The target is a Cupin 2 conserved barrel domain-containing protein from Alicyclobacillaceae.

Target sequence: MDLYSLQFRDKKIERVCQRGKSKFMQLSLQAGEGIEEHLAPLLLAVVILKGRIAFSTGNQKKEIGELEMLTLDANTLHAVEALEQSIVLLVLTPDDEEKREGIAQ

Starting antibody Fv, numbered sequentially along each chain: VH: EVKLQESGAELVKPGASVKLSCKASGYTFGNSALDWVKQRPGQGLEWIGNINFDDEKTNYNEKFKNKATLTVDTSSSTAYMQLSSLTSDDSAVYYCARDPPTLDDTPFFILKFWGQGTSVTVSS VL: DIVMTQSQKFMSTSVGDRVSITCKASQNIGNYLSWYQQKPGKSPKPLIYWVNKRYTGVPDRFTGSRSGTDFTLTISNVQSEDLADYFCEQYKYLPLTFGAGTKLELK

All structures and binding effects here are computed predictions, not experimental findings.

The first mutant is heavy-chain p.Ala33Ile + p.Asp104Gly + p.Phe109Trp. Ala33 has no steady contact, Asp104 forms a salt bridge with target Lys23, and Phe109 rests on target Ile103. Prediction places it level with the starting design, which remains the incumbent. Both contacts fade, suggesting that neither is essential.

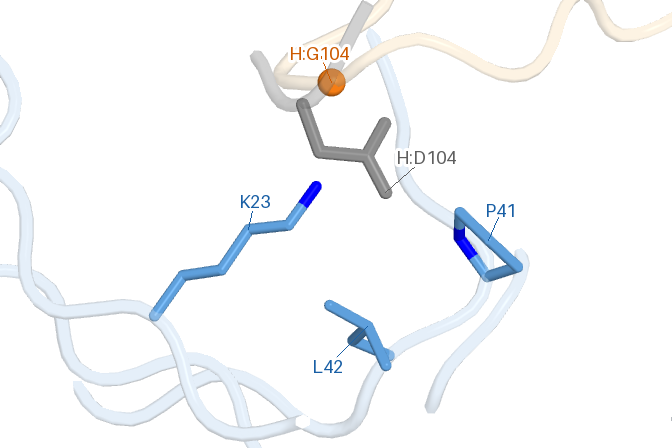
Heavy-chain p.Asp104Gly near target Lys23 and Pro41, with the old side chain gray, the new one orange and target residues blue. The close-ups each come from a single predicted structure, whose polar contacts are dashed; the discussion ignores those that don't recur across predictions.

Next comes heavy-chain p.Phe29Trp with light-chain p.Tyr49Phe + p.Leu94Tyr. Phe29 nestles among target Ile13, Ile35, Glu36 and His38; Tyr49 hydrogen-bonds to the target's Leu77 backbone; Leu94 meets target Ile103. The forecast is a worse binder. No reliable pose emerges to explain why, although phenylalanine necessarily lacks tyrosine's hydrogen-bonding hydroxyl.

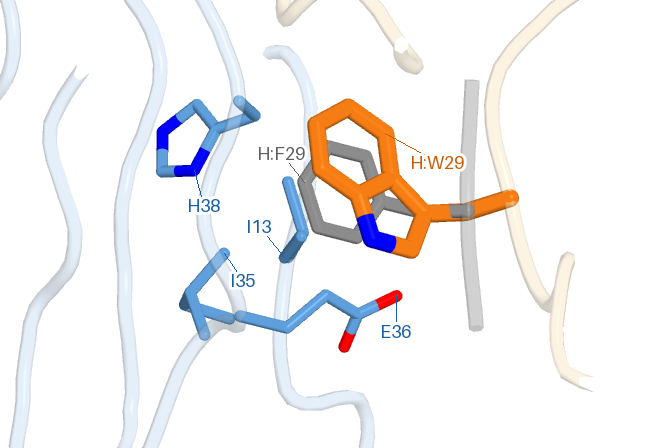
Heavy-chain p.Phe29Trp near target Ile13, Ile35 and His38.

Heavy-chain p.Gly26Arg with light-chain p.Gly30Leu + p.Lys53Leu replaces two peripheral glycines and a lysine hydrogen-bonded to target Ala74, Asn75 and Thr76. This mutant is expected to bind about as avidly as the incumbent. Light-chain Leu53 still leans on Thr76, so those hydrogen bonds may be dispensable.

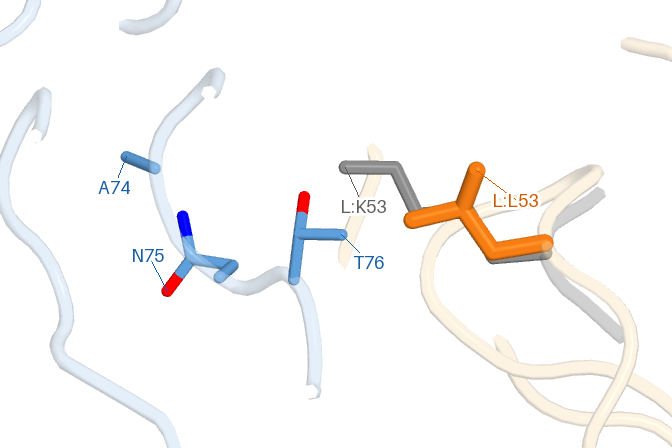
Light-chain p.Lys53Leu near target Ala74, Asn75 and Thr76.

In heavy-chain p.Leu34Ile + p.Phe108Ile + p.Lys112Met, Leu34 has no steady contact, Phe108 touches target Leu39 and Asn75, and Lys112 pairs with target Glu37. Predicted affinity turns out higher, making this the incumbent. Ile108 covers target Leu39 and Pro41, Met112 lies against target Glu37 and Leu77, and heavy-chain Tyr27 gains contacts. Better nonpolar packing may outweigh the lost salt bridge, though no single replacement can be credited.

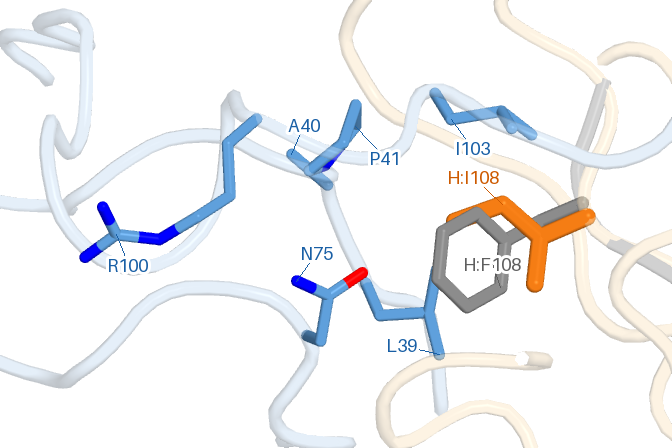
Heavy-chain p.Phe108Ile near target Leu39, Pro41 and Asn75.

Heavy-chain p.Leu103Val + p.Asp104Phe with light-chain p.Lys53Asn alters residues contacting target His38, Lys23 and Thr76, respectively. Modelling puts it alongside the incumbent, which stays. The binder shifts, with Phe104 reaching target Met25, Leu90 and Leu92. Heavy-chain Asp105 takes over the Lys23 salt bridge, plausibly offsetting losses elsewhere.

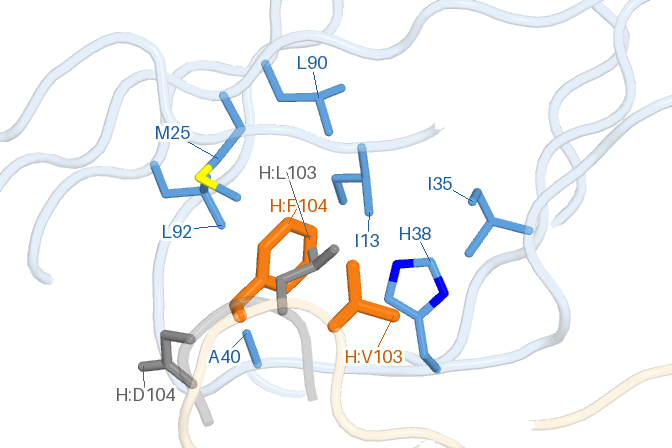
Heavy-chain p.Leu103Val + p.Asp104Phe near target Met25, His38 and Leu92.

Heavy-chain p.Phe29Tyr + p.Thr102Ser + p.Met112Glu changes residues resting on target Ile35, Leu39 and Glu37, respectively. The prediction points to poorer binding. Tyr29 keeps only target Ile13, Ser102 loosens its contact, and Glu112 sits near target Glu37, where like charges probably repel.

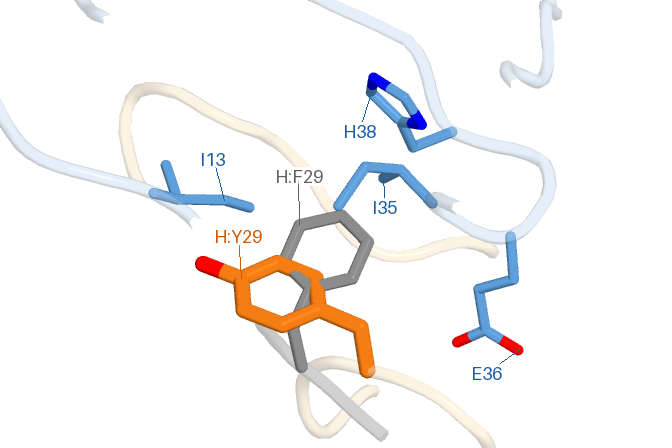
Heavy-chain p.Phe29Tyr near target Ile13, Ile35 and His38.

Heavy-chain p.Phe29Arg + p.Met112Arg with light-chain p.Arg54Tyr revisits that phenylalanine and methionine, plus an arginine grazing target Gly58. Binding is expected to match the incumbent's, and nothing is kept. Arg29 gives up the aromatic packing, while Arg112 restores the salt bridge to target Glu37, perhaps in compensation.

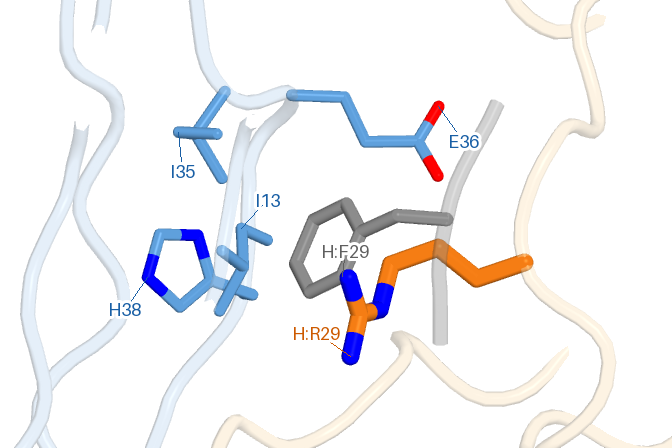
Heavy-chain p.Phe29Arg near target Ile13 and Glu36.

Heavy-chain p.Pro100Ile + p.Pro101Met with light-chain p.Leu94Gly replaces prolines lying along target His38, Leu39 and Leu77, and a leucine brushing target Gln105. Computed affinity falls sharply. The pose moves, and heavy-chain position 101 loses its backbone hydrogen bond to Leu39. The rigid prolines may hold the loop in shape for that pairing.

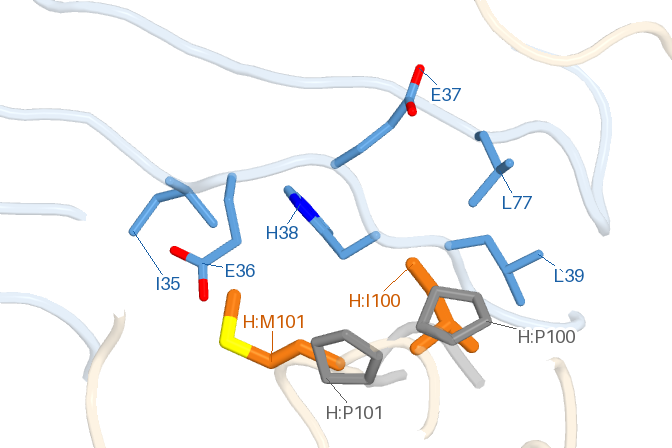
Heavy-chain p.Pro100Ile + p.Pro101Met near target His38, Leu39 and Leu77.

In heavy-chain p.Thr102Val + p.Ile110Leu, the old residues touch target Leu39 and Leu77, respectively. Prediction ranks the pair above the incumbent, and both are carried forward. Each keeps its partner. Valine exchanges threonine's hydroxyl for a methyl group, which probably suits nonpolar Leu39, though the new leucine may also contribute.

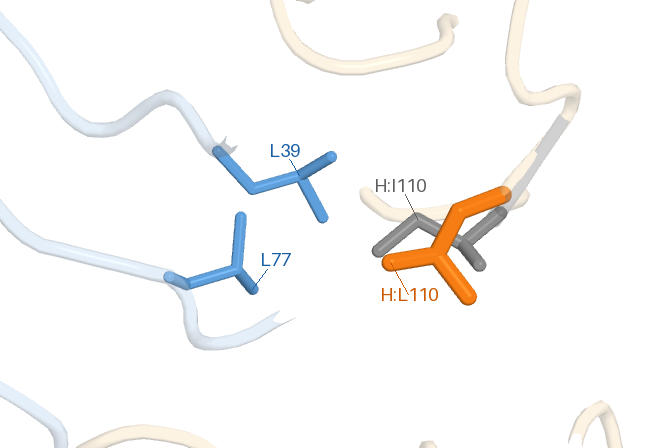
Heavy-chain p.Ile110Leu near target Leu39 and Leu77.

Light-chain p.Tyr32Ala + p.Tyr49Asn removes one ring skimming target Glu97 and another seated on target Thr76 and Leu77. The forecast is a much worse binder. Ala32 meets target Glu101, while Asn49 bonds to the target's Asn75 backbone, apparently a poor substitute for tyrosine's packing and bond to Leu77.

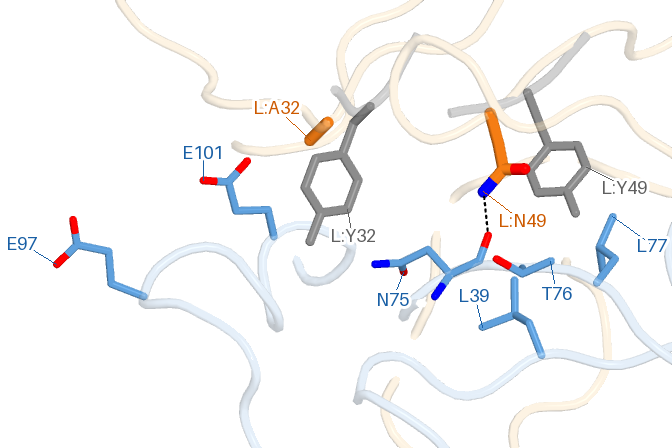
Light-chain p.Tyr32Ala + p.Tyr49Asn near target Asn75, Leu77 and Glu101.

Heavy-chain p.Asp104Tyr with light-chain p.Lys53Ile replaces the polar partners of target Lys23 and Thr76. This mutant is expected to bind less avidly than the incumbent. Tyr104 reaches target Met25 and Leu92, but Ile53 makes little contact, and the binder shifts, breaking the bond between heavy-chain Pro101 and target Leu39. The new packing seemingly cannot repay these losses.

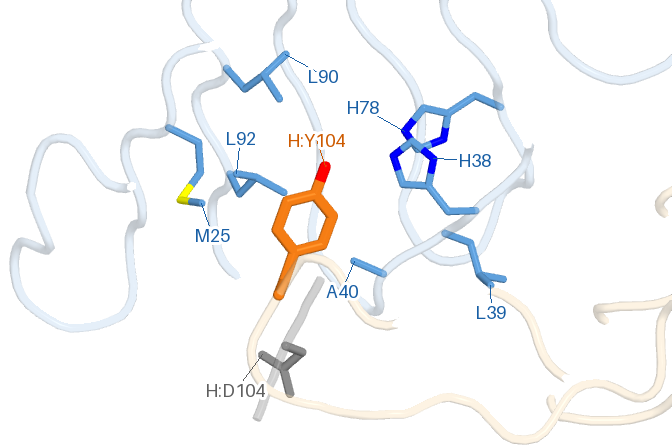
Heavy-chain p.Asp104Tyr near target Met25, His38 and Leu92.

In heavy-chain p.Val102Thr + p.Asp104Gly + p.Phe109Trp, Val102 touches target Leu39, Asp104 pairs with target Lys23, and Phe109 has no steady partner. Modelled affinity comes out lower. Heavy-chain Asp105 picks up Lys23, but Thr102 scarcely reaches Leu39. Because the other two replacements appeared earlier in a neutral mutant, losing valine is the likeliest cause.

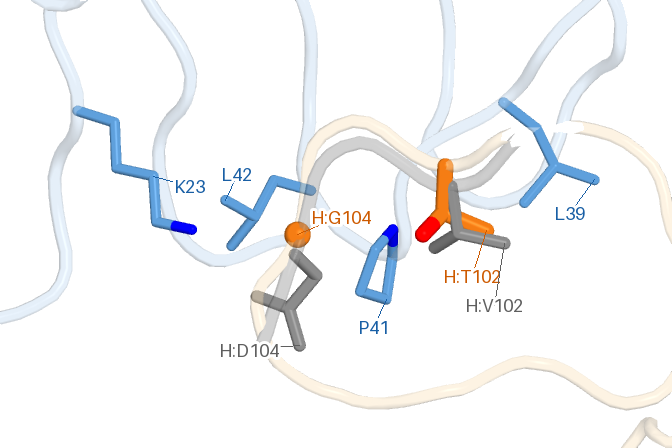
Heavy-chain p.Val102Thr + p.Asp104Gly near target Lys23 and Leu39.

Heavy-chain p.Gly30Phe + p.Leu111Ile with light-chain p.Tyr55Phe changes two residues without steady contacts and a tyrosine against target Leu77. The calculation places it above the incumbent, which it succeeds. Phe55 retains Leu77 and the other two gain no partner, so the contacts leave the improvement unexplained.

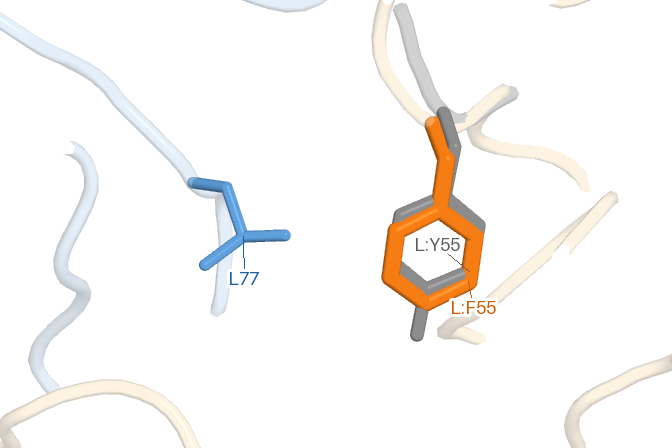
Light-chain p.Tyr55Phe near target Leu77.

Heavy-chain p.Thr28Lys + p.Asp105Gln with light-chain p.Tyr49Ser replaces residues grazing target Glu36 and Lys23, and the tyrosine on target Thr76 and Leu77. The prediction is for far poorer binding. No dependable pose results, but serine is plausibly too short to do tyrosine's job.

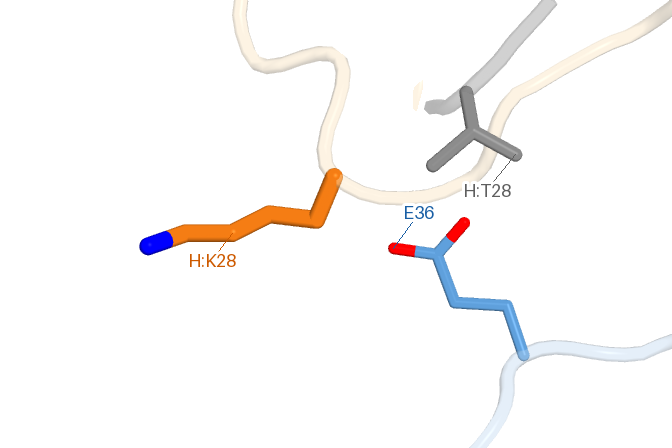
Heavy-chain p.Thr28Lys near target Glu36, overlaid on the incumbent's pose.

In heavy-chain p.Gly26Asn + p.Tyr27Glu with light-chain p.Phe55His, the first two residues border target Glu36 and the third touches target Leu77. Expected binding is about equal, so the incumbent stays. Glu27 faces a like charge and His55 packs loosely. Possibly balancing this, heavy-chain Arg98 pairs with Glu36 and heavy-chain Leu110 regains Leu77.

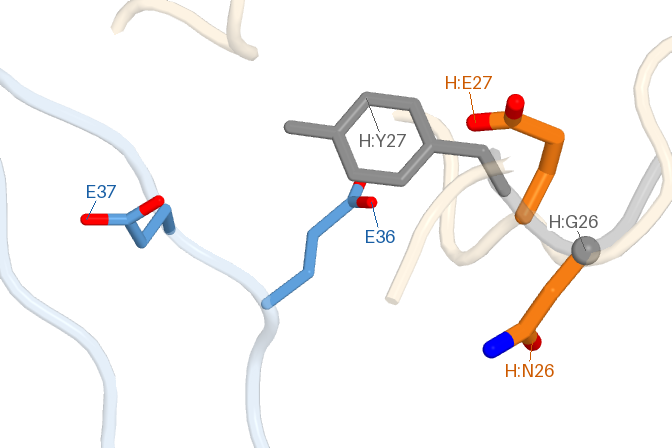
Heavy-chain p.Gly26Asn + p.Tyr27Glu near target Glu36 and Glu37.

Heavy-chain p.Tyr27Trp + p.Ile108Leu with light-chain p.Tyr49Leu alters partners of target Glu36, Pro41 and Leu77, respectively. Predicted affinity drops steeply. Trp27 spreads onto target Gly34 and Ile35, but Leu108 loosens and Leu49 leaves Leu77. The shifted pose also breaks heavy-chain Pro101's backbone bond, suggesting that extra peripheral contact cannot replace the central ones.

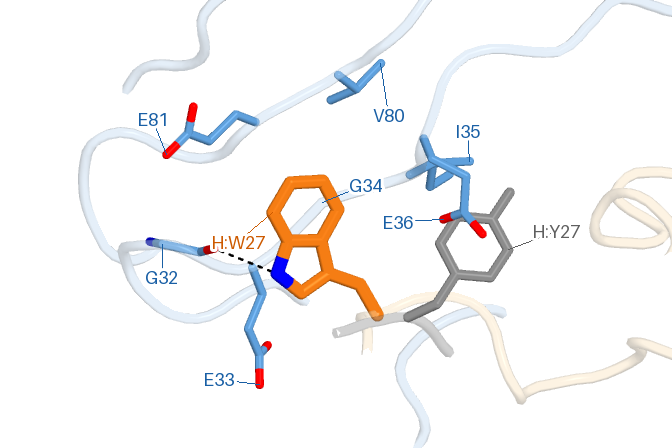
Heavy-chain p.Tyr27Trp near target Gly34, Ile35 and Glu36, with the incumbent overlaid on the new pose.

Heavy-chain p.Leu103Gly + p.Ile108Tyr + p.Leu110Ile changes a leucine against target His38, an isoleucine on target Leu39 and Pro41, and a leucine skimming target Leu77. Modelling ranks it far below the incumbent. Without a trustworthy pose, a floppier loop or crowding by tyrosine remains conjecture.

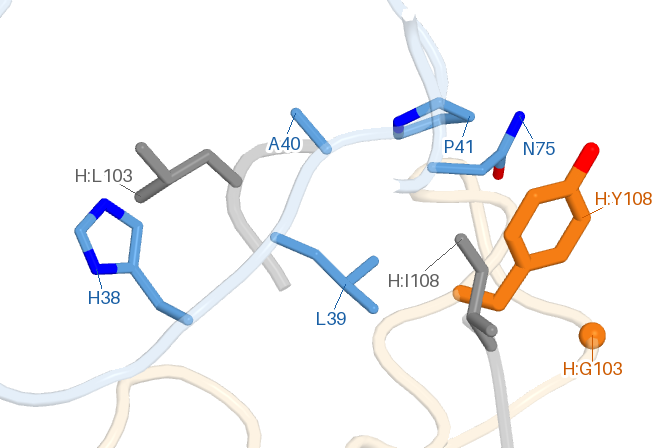
Heavy-chain p.Leu103Gly + p.Ile108Tyr near target His38, Leu39 and Pro41, overlaid on the incumbent's pose.

Heavy-chain p.Gly26Glu + p.Asp105Glu with light-chain p.Tyr49Arg replaces residues brushing target Glu36 and Lys23, and the tyrosine bonded to target Leu77. The forecast is a much weaker binder. Glu105 forms salt bridges with target Arg15 and Lys23, but the pose shifts, Arg49 lacks the backbone bond, and light-chain Lys53 releases target Ala74 and Thr76. Those losses probably dominate.

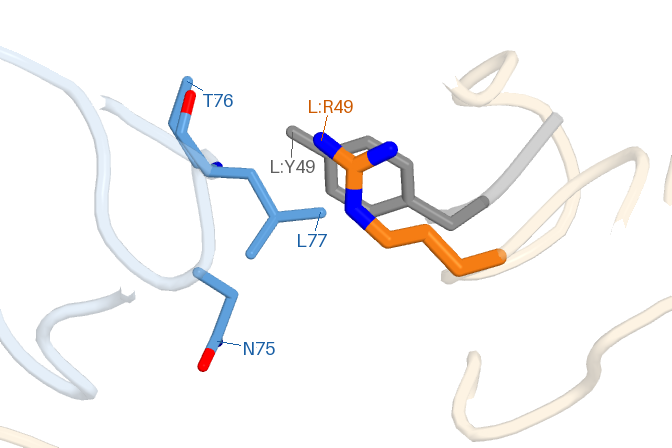
Light-chain p.Tyr49Arg near target Asn75, Thr76 and Leu77.

The best design carries heavy-chain p.Gly30Phe + p.Leu34Ile + p.Thr102Val + p.Phe108Ile + p.Ile110Leu + p.Leu111Ile + p.Lys112Met and light-chain p.Tyr55Phe. It is predicted to bind far better than the start, through a confidently modelled interface.

Final sequence: VH: EVKLQESGAELVKPGASVKLSCKASGYTFFNSAIDWVKQRPGQGLEWIGNINFDDEKTNYNEKFKNKATLTVDTSSSTAYMQLSSLTSDDSAVYYCARDPPVLDDTPIFLIMFWGQGTSVTVSS VL: DIVMTQSQKFMSTSVGDRVSITCKASQNIGNYLSWYQQKPGKSPKPLIYWVNKRFTGVPDRFTGSRSGTDFTLTISNVQSEDLADYFCEQYKYLPLTFGAGTKLELK

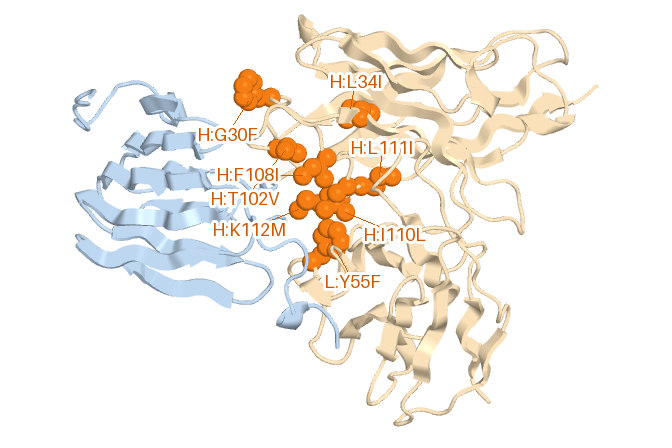
The final complex, with the target pale blue, the binder pale orange and changed side chains as orange spheres.

The predictions favor nonpolar packing around target Leu39, Pro41 and Leu77, secured by hydrogen bonds to the target's backbone. On the heavy chain, that means Pro100 and Pro101, backbone pairing from Pro101 and Leu103 to target Leu39, and compact hydrophobic Val102 and Ile108. Heavy-chain position 112 accommodates methionine or arginine beside target Glu37.

On the light chain, they favor phenylalanine at 55 and especially Tyr49, which offers both a ring and a hydroxyl to target Leu77. Every mutant replacing that tyrosine fares worse, although each carries other replacements too. The predictions discourage removing the heavy-chain prolines, placing acid at heavy-chain 112, or gaining peripheral contacts at the expense of the central backbone bonds.